Designing a nanobody against a DUF2624 domain-containing protein

The target, a DUF2624 domain-containing protein from Lentibacillus: MNDILKTIMMGKLKSLSEKELMGYARQYGFNLTQQEAQDMIAYIKQNQVDPFSEQGRTILFNDLASITDRQTAQKAERLFREIIKTYGIDHMF

The starting nanobody, numbered sequentially along the chain rather than by an antibody scheme: EVQLVESGGGLVQPGGSLRLSCAASGRSFPFGIMGWYRQAPGKGRELVAGIFSDSNITGYADSVKGRFTISRDNAKNTLYLQMNSLRPEDTAVYYCAFSPTGRIGGSIRAYIYWGQGTLVTVSS

Structure prediction before any mutation:
Amino acid sequence: MNDILKTIMMGKLKSLSEKELMGYARQYGFNLTQQEAQDMIAYIKQNQVDPFSEQGRTILFNDLASITDRQTAQKAERLFREIIKTYGIDHMF
Amino acid sequence: EVQLVESGGGLVQPGGSLRLSCAASGRSFPFGIMGWYRQAPGKGRELVAGIFSDSNITGYADSVKGRFTISRDNAKNTLYLQMNSLRPEDTAVYYCAFSPTGRIGGSIRAYIYWGQGTLVTVSS
């Protein structure tokens, strides 16, 4: 994973507002409650999340499943893997 | 669809400056990553600088940090790269890219739009 991509994505995660998260959730077909969005934001800000490693993704999405549910967390992980794959492919050439 | 057109490349002496522009036309996307890539002769294409389409969160390759600045003018739908203190190793074709993610036909899709590139040559 390119350090530039990690930097901008981590910056976005750490600066993410509840309003932005709710908007993205609707855009991508997630049905989050306001409380779930607040809890997700708090979790991200209070913890060292590392979505760019396999172990970090496992911890993150298991913890997000506790905040929401297993199905929602699995859907979010698949979306994140697609995003990383798309942005990361050009660095391998 | 989105069309990207780069401009502003050219020949410049070491230590000089150039400002690259990337005009985007067509349908705009509410979320995505815009970026500048470069490809030096005989090398692979590398991401140099990135910015989100809906915020000012930026990132730079270590080789250009402090010398290059990515920016965006939403009113003009234009992405910029200000390149200062240019070095011969910055010589490359520079490409603008926009990587939107969104729902298309009920499916989540992620893909990259590329410009045709603009040549920057840094030489005495």

Every structure and effect on binding described here is a plausible estimate from structure prediction, not a measurement.

The first candidate combined D54E and I57P in CDR2 with Y111N in CDR3, and was computed to be unfavorable relative to the starting design. The binder's D54 had formed a salt bridge with the target's K12 and a hydrogen bond to its Y24, while I57 had rested against the helical target residues I8, G11 and K12. The binder's Y111 had only grazed the target's T86. The candidate could not be placed reliably, so its new contacts were unknown. Glutamate lengthens the reach of the charge, proline constrains the backbone and asparagine removes an aromatic ring, and any of these might have been responsible.

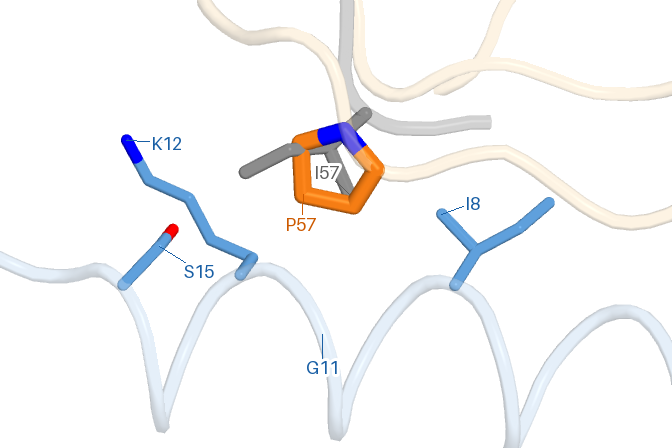
I57P beside target residues I8, G11, K12 and S15, with the old side chain in gray, the new one in orange and the target in blue. The close-ups each come from a single predicted structure, whose polar contacts are dashed; the description keeps to bonds found in a majority of the models.

I108V, in CDR3, was computed to be neutral. Isoleucine had leaned on the target's L79, and the shorter valine met both L79 and Y28. Elsewhere, the binder's I112 reached the target's D90, while its T101 lost a backbone hydrogen bond to the target's Y28. These shifts may have offset one another, and the starting design stayed in place.

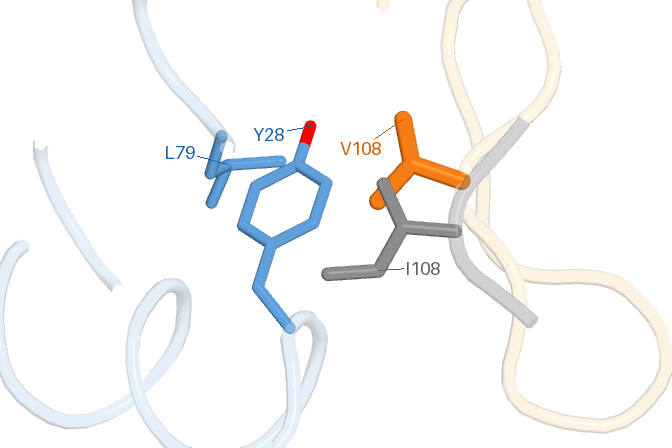
I108V with target residues Y28 and L79.

Joining I57V in CDR2 with T101I and I108V in CDR3 was computed to be favorable. V57 kept isoleucine's contacts with the target's I8, G11 and K12, and V108 again touched its Y28 and L79. Like the threonine before it, I101 lay against the target's Y28 and I83 and made a backbone hydrogen bond to Y28. The binder's I33 lost touch with the target's I8.

Replacing threonine's hydroxyl with hydrocarbon plausibly suited those nonpolar neighbors. Since I108V alone had been neutral, the gain probably involved one or both of the other substitutions, but neither was isolated. All three were carried forward in the best design so far.

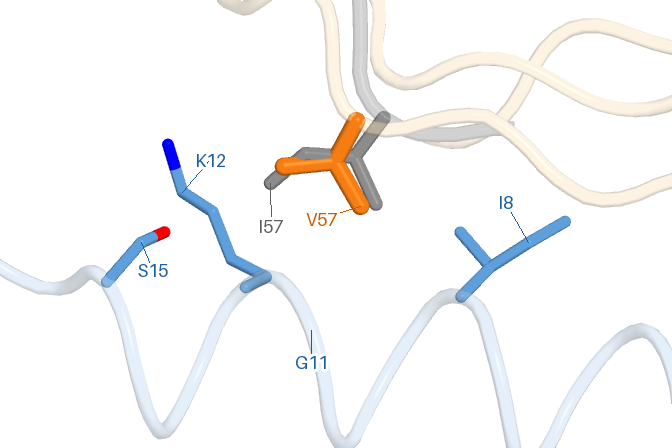
I57V with target residues I8, G11, K12 and S15.

For P30S, in CDR1, the computed effect was negligible. Neither proline nor serine held a steady contact with the target. The binder's F31 gained contact with the target's Y28, and its I33 regained the target's I8, but these additions brought no clear benefit. Proline was retained.

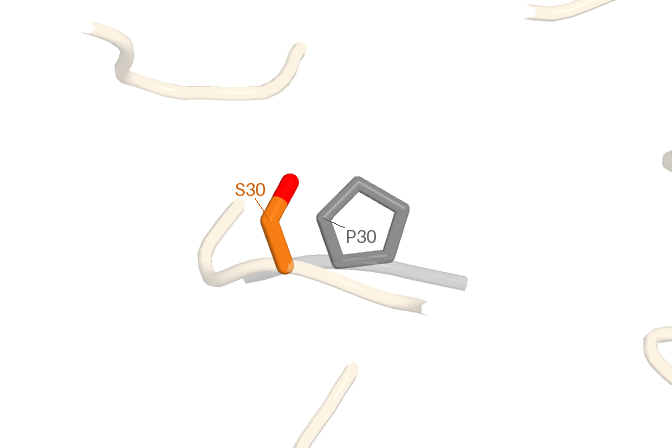
P30S, with no target residue close enough to be drawn.

I101L, in CDR3, was also computed to be neutral. Leucine preserved the backbone hydrogen bond to the target's Y28 and the packing against Y28 and I83, and it extended to L79. The binder's F31 again picked up the target's Y28. This site apparently accepted either branching pattern in a hydrophobic side chain of this size, and isoleucine stayed.

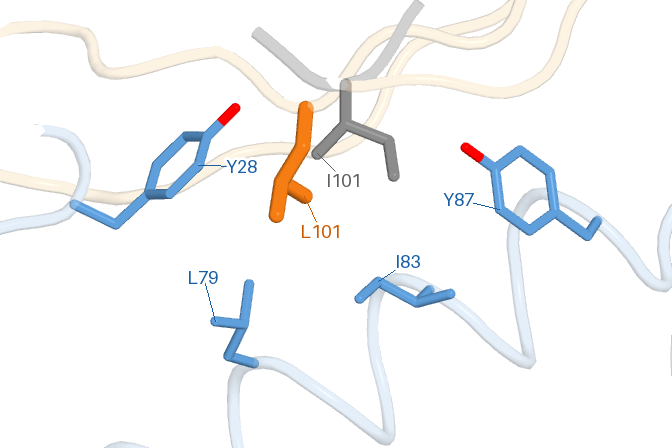
I101L among target residues Y28, L79, I83 and Y87.

The next candidate carried F52W and D54W in CDR2 and R103L in CDR3, and was computed to be unfavorable. W52 kept phenylalanine's contacts with the target's I8, M9 and K12 and added a hydrogen bond to the backbone of I8. W54 lay against the target's Y24, giving up aspartate's hydrogen bond to that residue and its salt bridge with K12. L103, like arginine, only skimmed the target near Q27 and Y28. Losing the acidic partner of the target's lysine was a plausible cost, although the substitutions were not tested separately. None was kept.

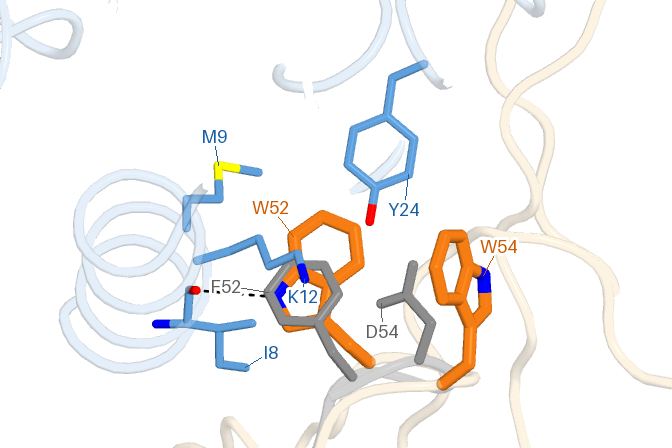
F52W and D54W with target residues I8, M9, K12 and Y24.

Together, I33E in CDR1, G59Y in CDR2 and Y111M in CDR3 were computed to be strongly unfavorable. The binder's I33 had nestled among the target's L5, M9 and Y87. Its G59 had been just within reach of the target's I4 and I8, and its Y111 of T86. No dependable binding arrangement emerged for the candidate. A carboxylate is costly to bury among hydrophobic residues, and a tyrosine needs far more room than a glycine, but the blame could not be assigned to one substitution. The set was discarded.

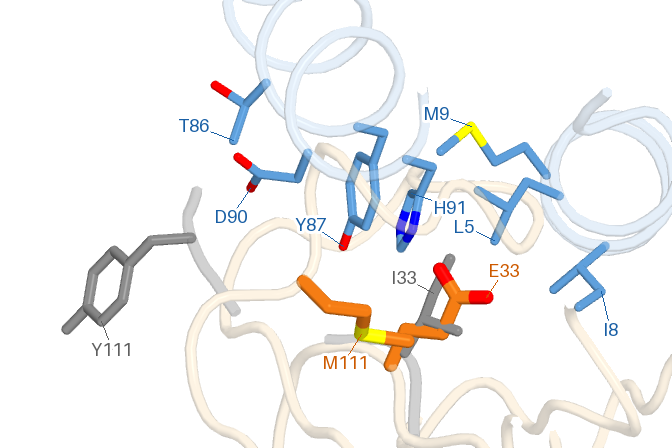
I33E and Y111M laid onto the earlier design's pose, with target residues L5, I8, M9, T86, Y87, D90 and H91.

R103K, in CDR3, made no appreciable computed difference. Arginine had brushed the target's Q27, Y28 and G29, and lysine brushed only Y28. Exchanging one long, positive side chain for another probably mattered little because neither was firmly engaged. Arginine remained.

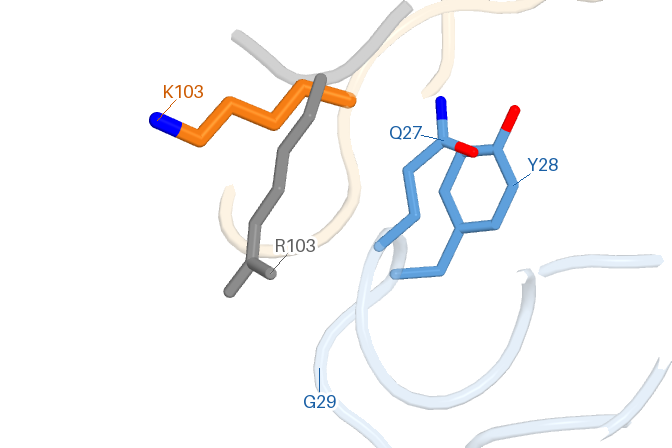
R103K near target residues Q27, Y28 and G29.

The single CDR3 substitution I101Q was computed to be highly unfavorable. Isoleucine had packed against the target's Y28 and I83, and with glutamine the position of the binder became uncertain. Threonine, isoleucine and leucine had all been accommodated here, which suggested that the site tolerated a small hydroxyl but not a longer side chain ending in a polar amide. Isoleucine was kept.

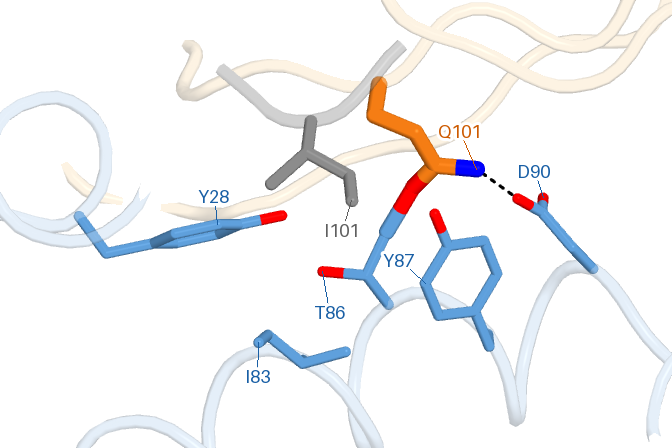
I101Q with target residues Y28, I83, T86, Y87 and D90.

A candidate with F52E in CDR2 and R103Y and A110G in CDR3 was computed to be favorable. Where F52 had covered the target's I8, M9 and K12, E52 lay along K12 and formed a salt bridge with it. Y103 settled against the target's Y28 and G29, which arginine had hardly reached. A110 had touched the target's T86 and made a backbone hydrogen bond to it, whereas G110 made its backbone hydrogen bond to the target's E82.

In CDR1, the binder's P30 gained contact with the target's Y28, and F31 with its M9 and K12, so F31 took up some of the surface that F52 had left. The new charge pair, the aromatic packing and the more flexible backbone could each have helped. All three substitutions entered the best design so far.

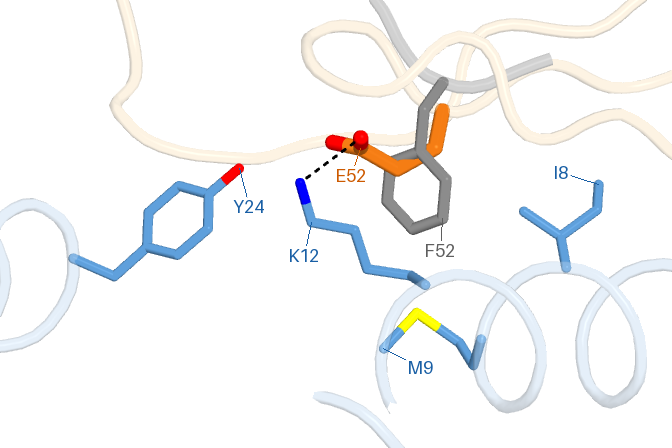
F52E with target residues I8, M9, K12 and Y24.

S55E, in CDR2, was computed to be very unfavorable. Serine had sat against the target's K12, and the glutamate variant had no well-defined placement. Another acid near a lysine might seem attractive, but the binder already carried E52 and D54 in this short stretch. Repulsion among the acids, or too little room for the longer side chain, may have unsettled the loop. Serine stayed.

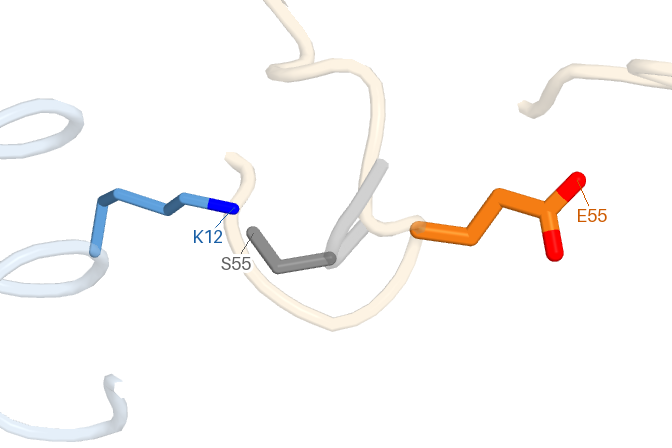
S55E laid onto the earlier design's pose, beside target residue K12.

On its own, Y111V in CDR3 was computed to be strongly unfavorable. Tyrosine had made only glancing contact with the target's T86, yet the valine variant could not be positioned with confidence. The interface contacts did not explain so large an effect. The ring may have supported the shape of CDR3 from within the binder, which would also fit the earlier candidates containing Y111N and Y111M. Tyrosine was retained.

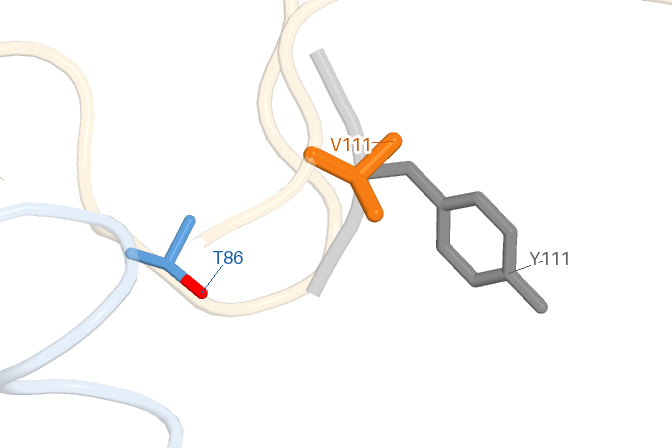
Y111V laid onto the earlier design's pose, near target residue T86.

Combining F31M in CDR1 with Y103G and Y111K in CDR3 had a large unfavorable computed effect. The binder's F31 had spanned the target's M9, K12, Y24, Y28 and Y87, with a backbone hydrogen bond to Y28. Its Y103 had covered the target's Y28 and G29, and its Y111 had lightly touched T86. The candidate yielded no trustworthy complex and was dropped. Removing the rings at 31 and 103 probably sacrificed packing, but replacing Y111 might have been enough by itself.

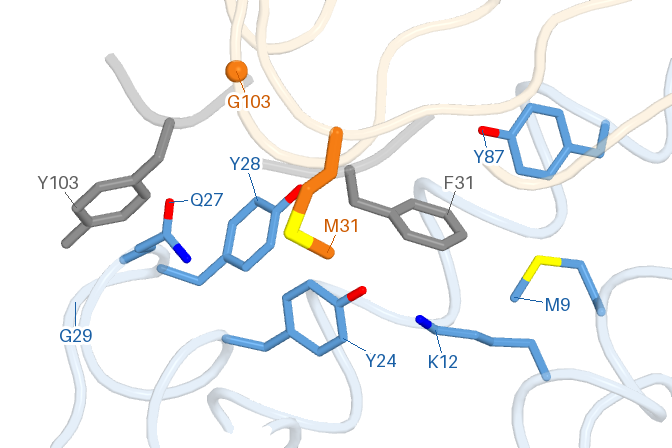
F31M and Y103G laid onto the earlier design's pose, with target residues M9, K12, Y24, Q27, Y28, G29 and Y87.

P30I in CDR1, G50M in CDR2 and Y111I in CDR3 were together computed to be highly unfavorable. The binder's P30 had by now been resting against the target's Q27 and Y28, while its G50 and Y111 had only marginal contact with the target's I8 and T86, respectively. Again, no reliable placement was found, and nothing was carried forward. Methionine may have been too bulky for a glycine site, but the simultaneous loss of the proline and the tyrosine left the cause open.

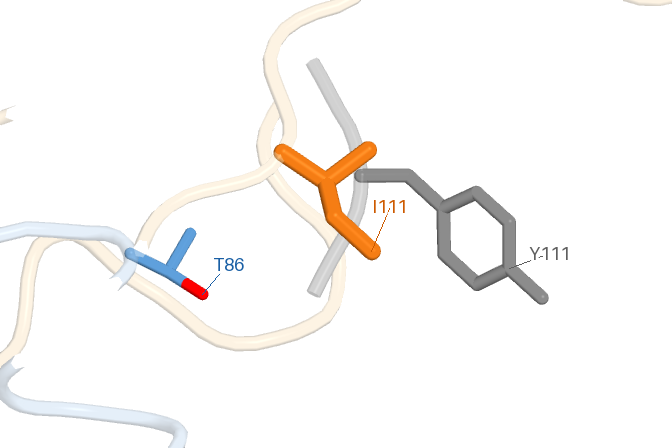
Y111I laid onto the earlier design's pose, near target residue T86.

P30V alone, in CDR1, was computed to be markedly unfavorable. Proline's fit against the target's Q27 and Y28 gave way to an uncertain binding arrangement, so proline stayed. Serine had been tolerated here, but in an earlier design in which this position made no steady contact. Proline may have become important once it met the target, or valine's branching close to the backbone may have suited the loop poorly. A substitution's effect can depend on the design that receives it.

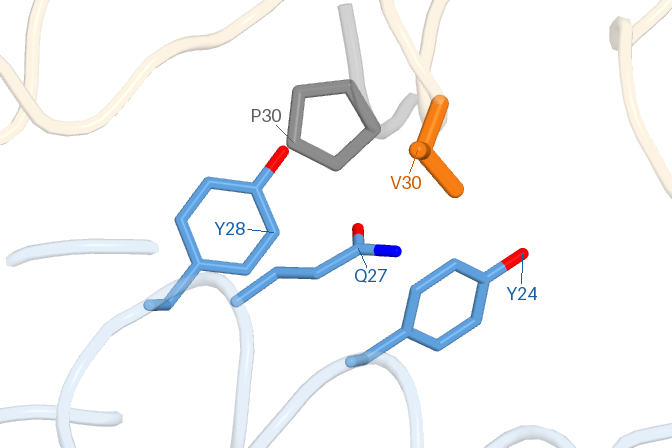
P30V with target residues Y24, Q27 and Y28.

The CDR3 substitution S107R was computed to be favorable. Neither serine nor arginine touched the target consistently, so direct contacts did not account for the gain. An influence on loop shape or longer-range electrostatics was possible, but remained conjecture. R107 became part of the best design so far.

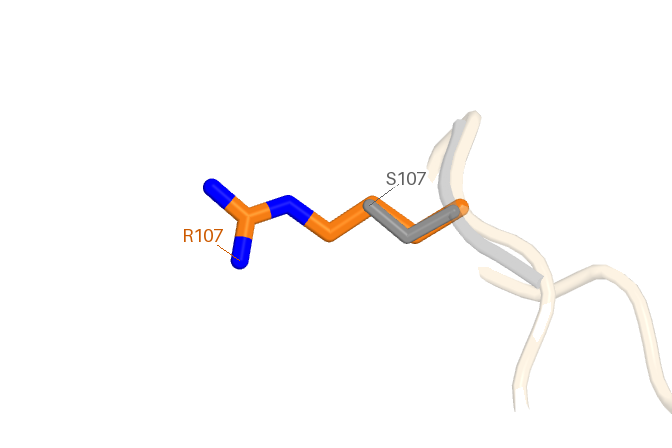
S107R, with no target residue near enough to be drawn.

With S28T and G32A in CDR1 and S99K in CDR3, the computed outcome was essentially unchanged. Binder position 28 stayed clear of steady target contact, and A32, like glycine, just grazed the target's Y87. K99 preserved serine's packing against that tyrosine and its backbone hydrogen bond to it. The binder's I101 also gained contact with the target's Y87. The interface was much as before, and the substitutions were not adopted.

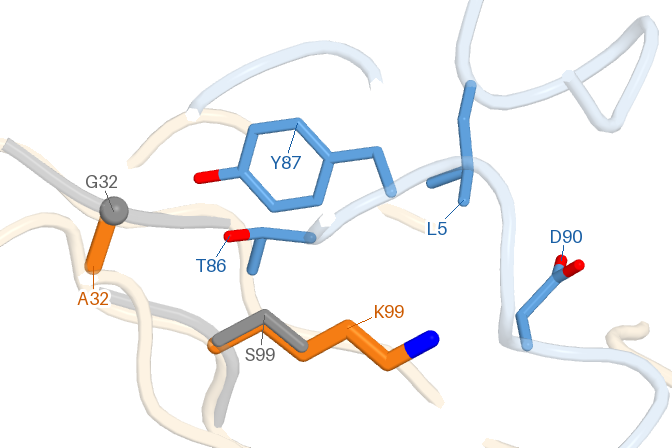
S99K and G32A with target residues L5, T86, Y87 and D90.

Tested by itself, S99K in CDR3 was computed to be neutral too. Both serine and lysine lay against the target's Y87 and bonded to it through their backbone. A main-chain hydrogen bond does not require a particular side chain, which probably explained why such different residues served equally well. Serine remained.

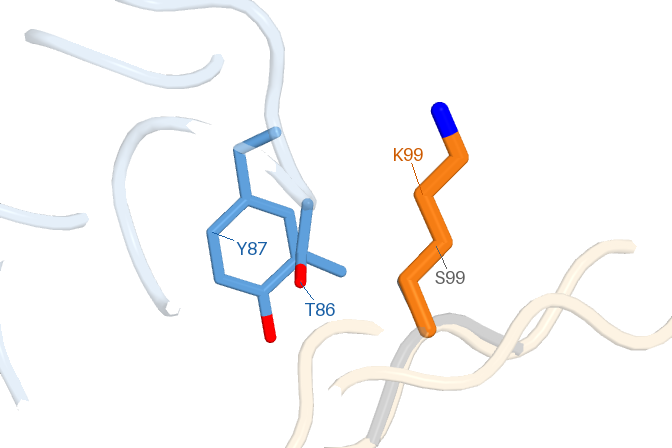
S99K with target residues T86 and Y87.

D54G in CDR2, along with G102T and R109K in CDR3, was computed to be strongly unfavorable. The binder's D54 had hydrogen-bonded to the target's Y24, whereas glycine made only faint contact with the target's K12 and E20. Binder positions 102 and 109 remained at the fringe of the target's Y28 and E82, respectively. The lost hydrogen bond was the most visible cost, though exchanging glycines can also alter loop shape. Every candidate that replaced D54 had been computed to be unfavorable, but always with other substitutions present. This set was also discarded.

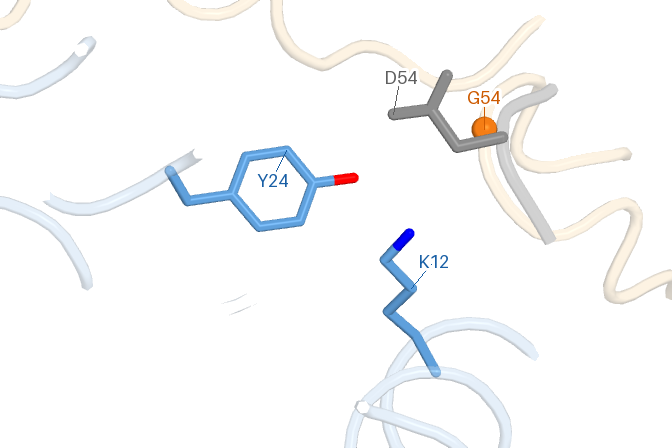
D54G with target residues K12 and Y24.

The best design overall carried F52E, I57V, T101I, R103Y, S107R, I108V and A110G. It was computed to be far more favorable than the starting design, with a confidently predicted interface.

Its sequence was: EVQLVESGGGLVQPGGSLRLSCAASGRSFPFGIMGWYRQAPGKGRELVAGIESDSNVTGYADSVKGRFTISRDNAKNTLYLQMNSLRPEDTAVYYCAFSPIGYIGGRVRGYIYWGQGTLVTVSS

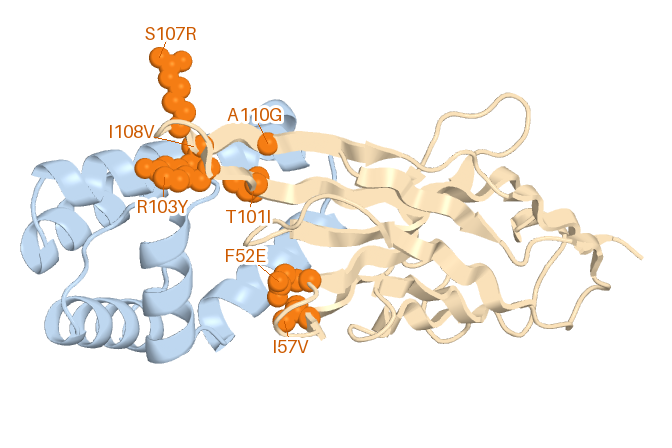
The whole final complex, with the target in pale blue, the binder in pale orange and the side chains that differ from the start as orange spheres.

The predictions favored a binder that covered the target's largely helical surface with nonpolar side chains. An aromatic F31 spanned the target's M9, K12, Y24, Y28 and Y87, while the aliphatic I33, framework L47 and V57 together covered its I4, L5, I8, M9 and G11. Around the target's Y28, the preferred design had P30, a tyrosine at 103 and a branched hydrophobic residue at 101, either isoleucine or leucine, which also reached the target's I83. Valine or isoleucine at binder position 108 served for the target's L79.

The favored polar contacts were precisely placed: the binder's E52 paired with the target's K12, and its D54 bonded to the target's Y24. Backbone hydrogen bonds ran from binder positions 31 and 101 to the target's Y28, from 33 and 99 to its Y87, and from 110 to its E82. The predictions also favored keeping Y111 and R107 in the binder, despite their slight or absent target contact.

The clearest substitutions to avoid, each computed to be strongly unfavorable on its own, were I101Q, S55E, Y111V and P30V. On the weaker evidence of combined substitutions, the predictions also argued against replacing D54, placing a charge at 33, removing the rings at 31 and 103, or putting bulky residues in place of the binder's G50 and G59.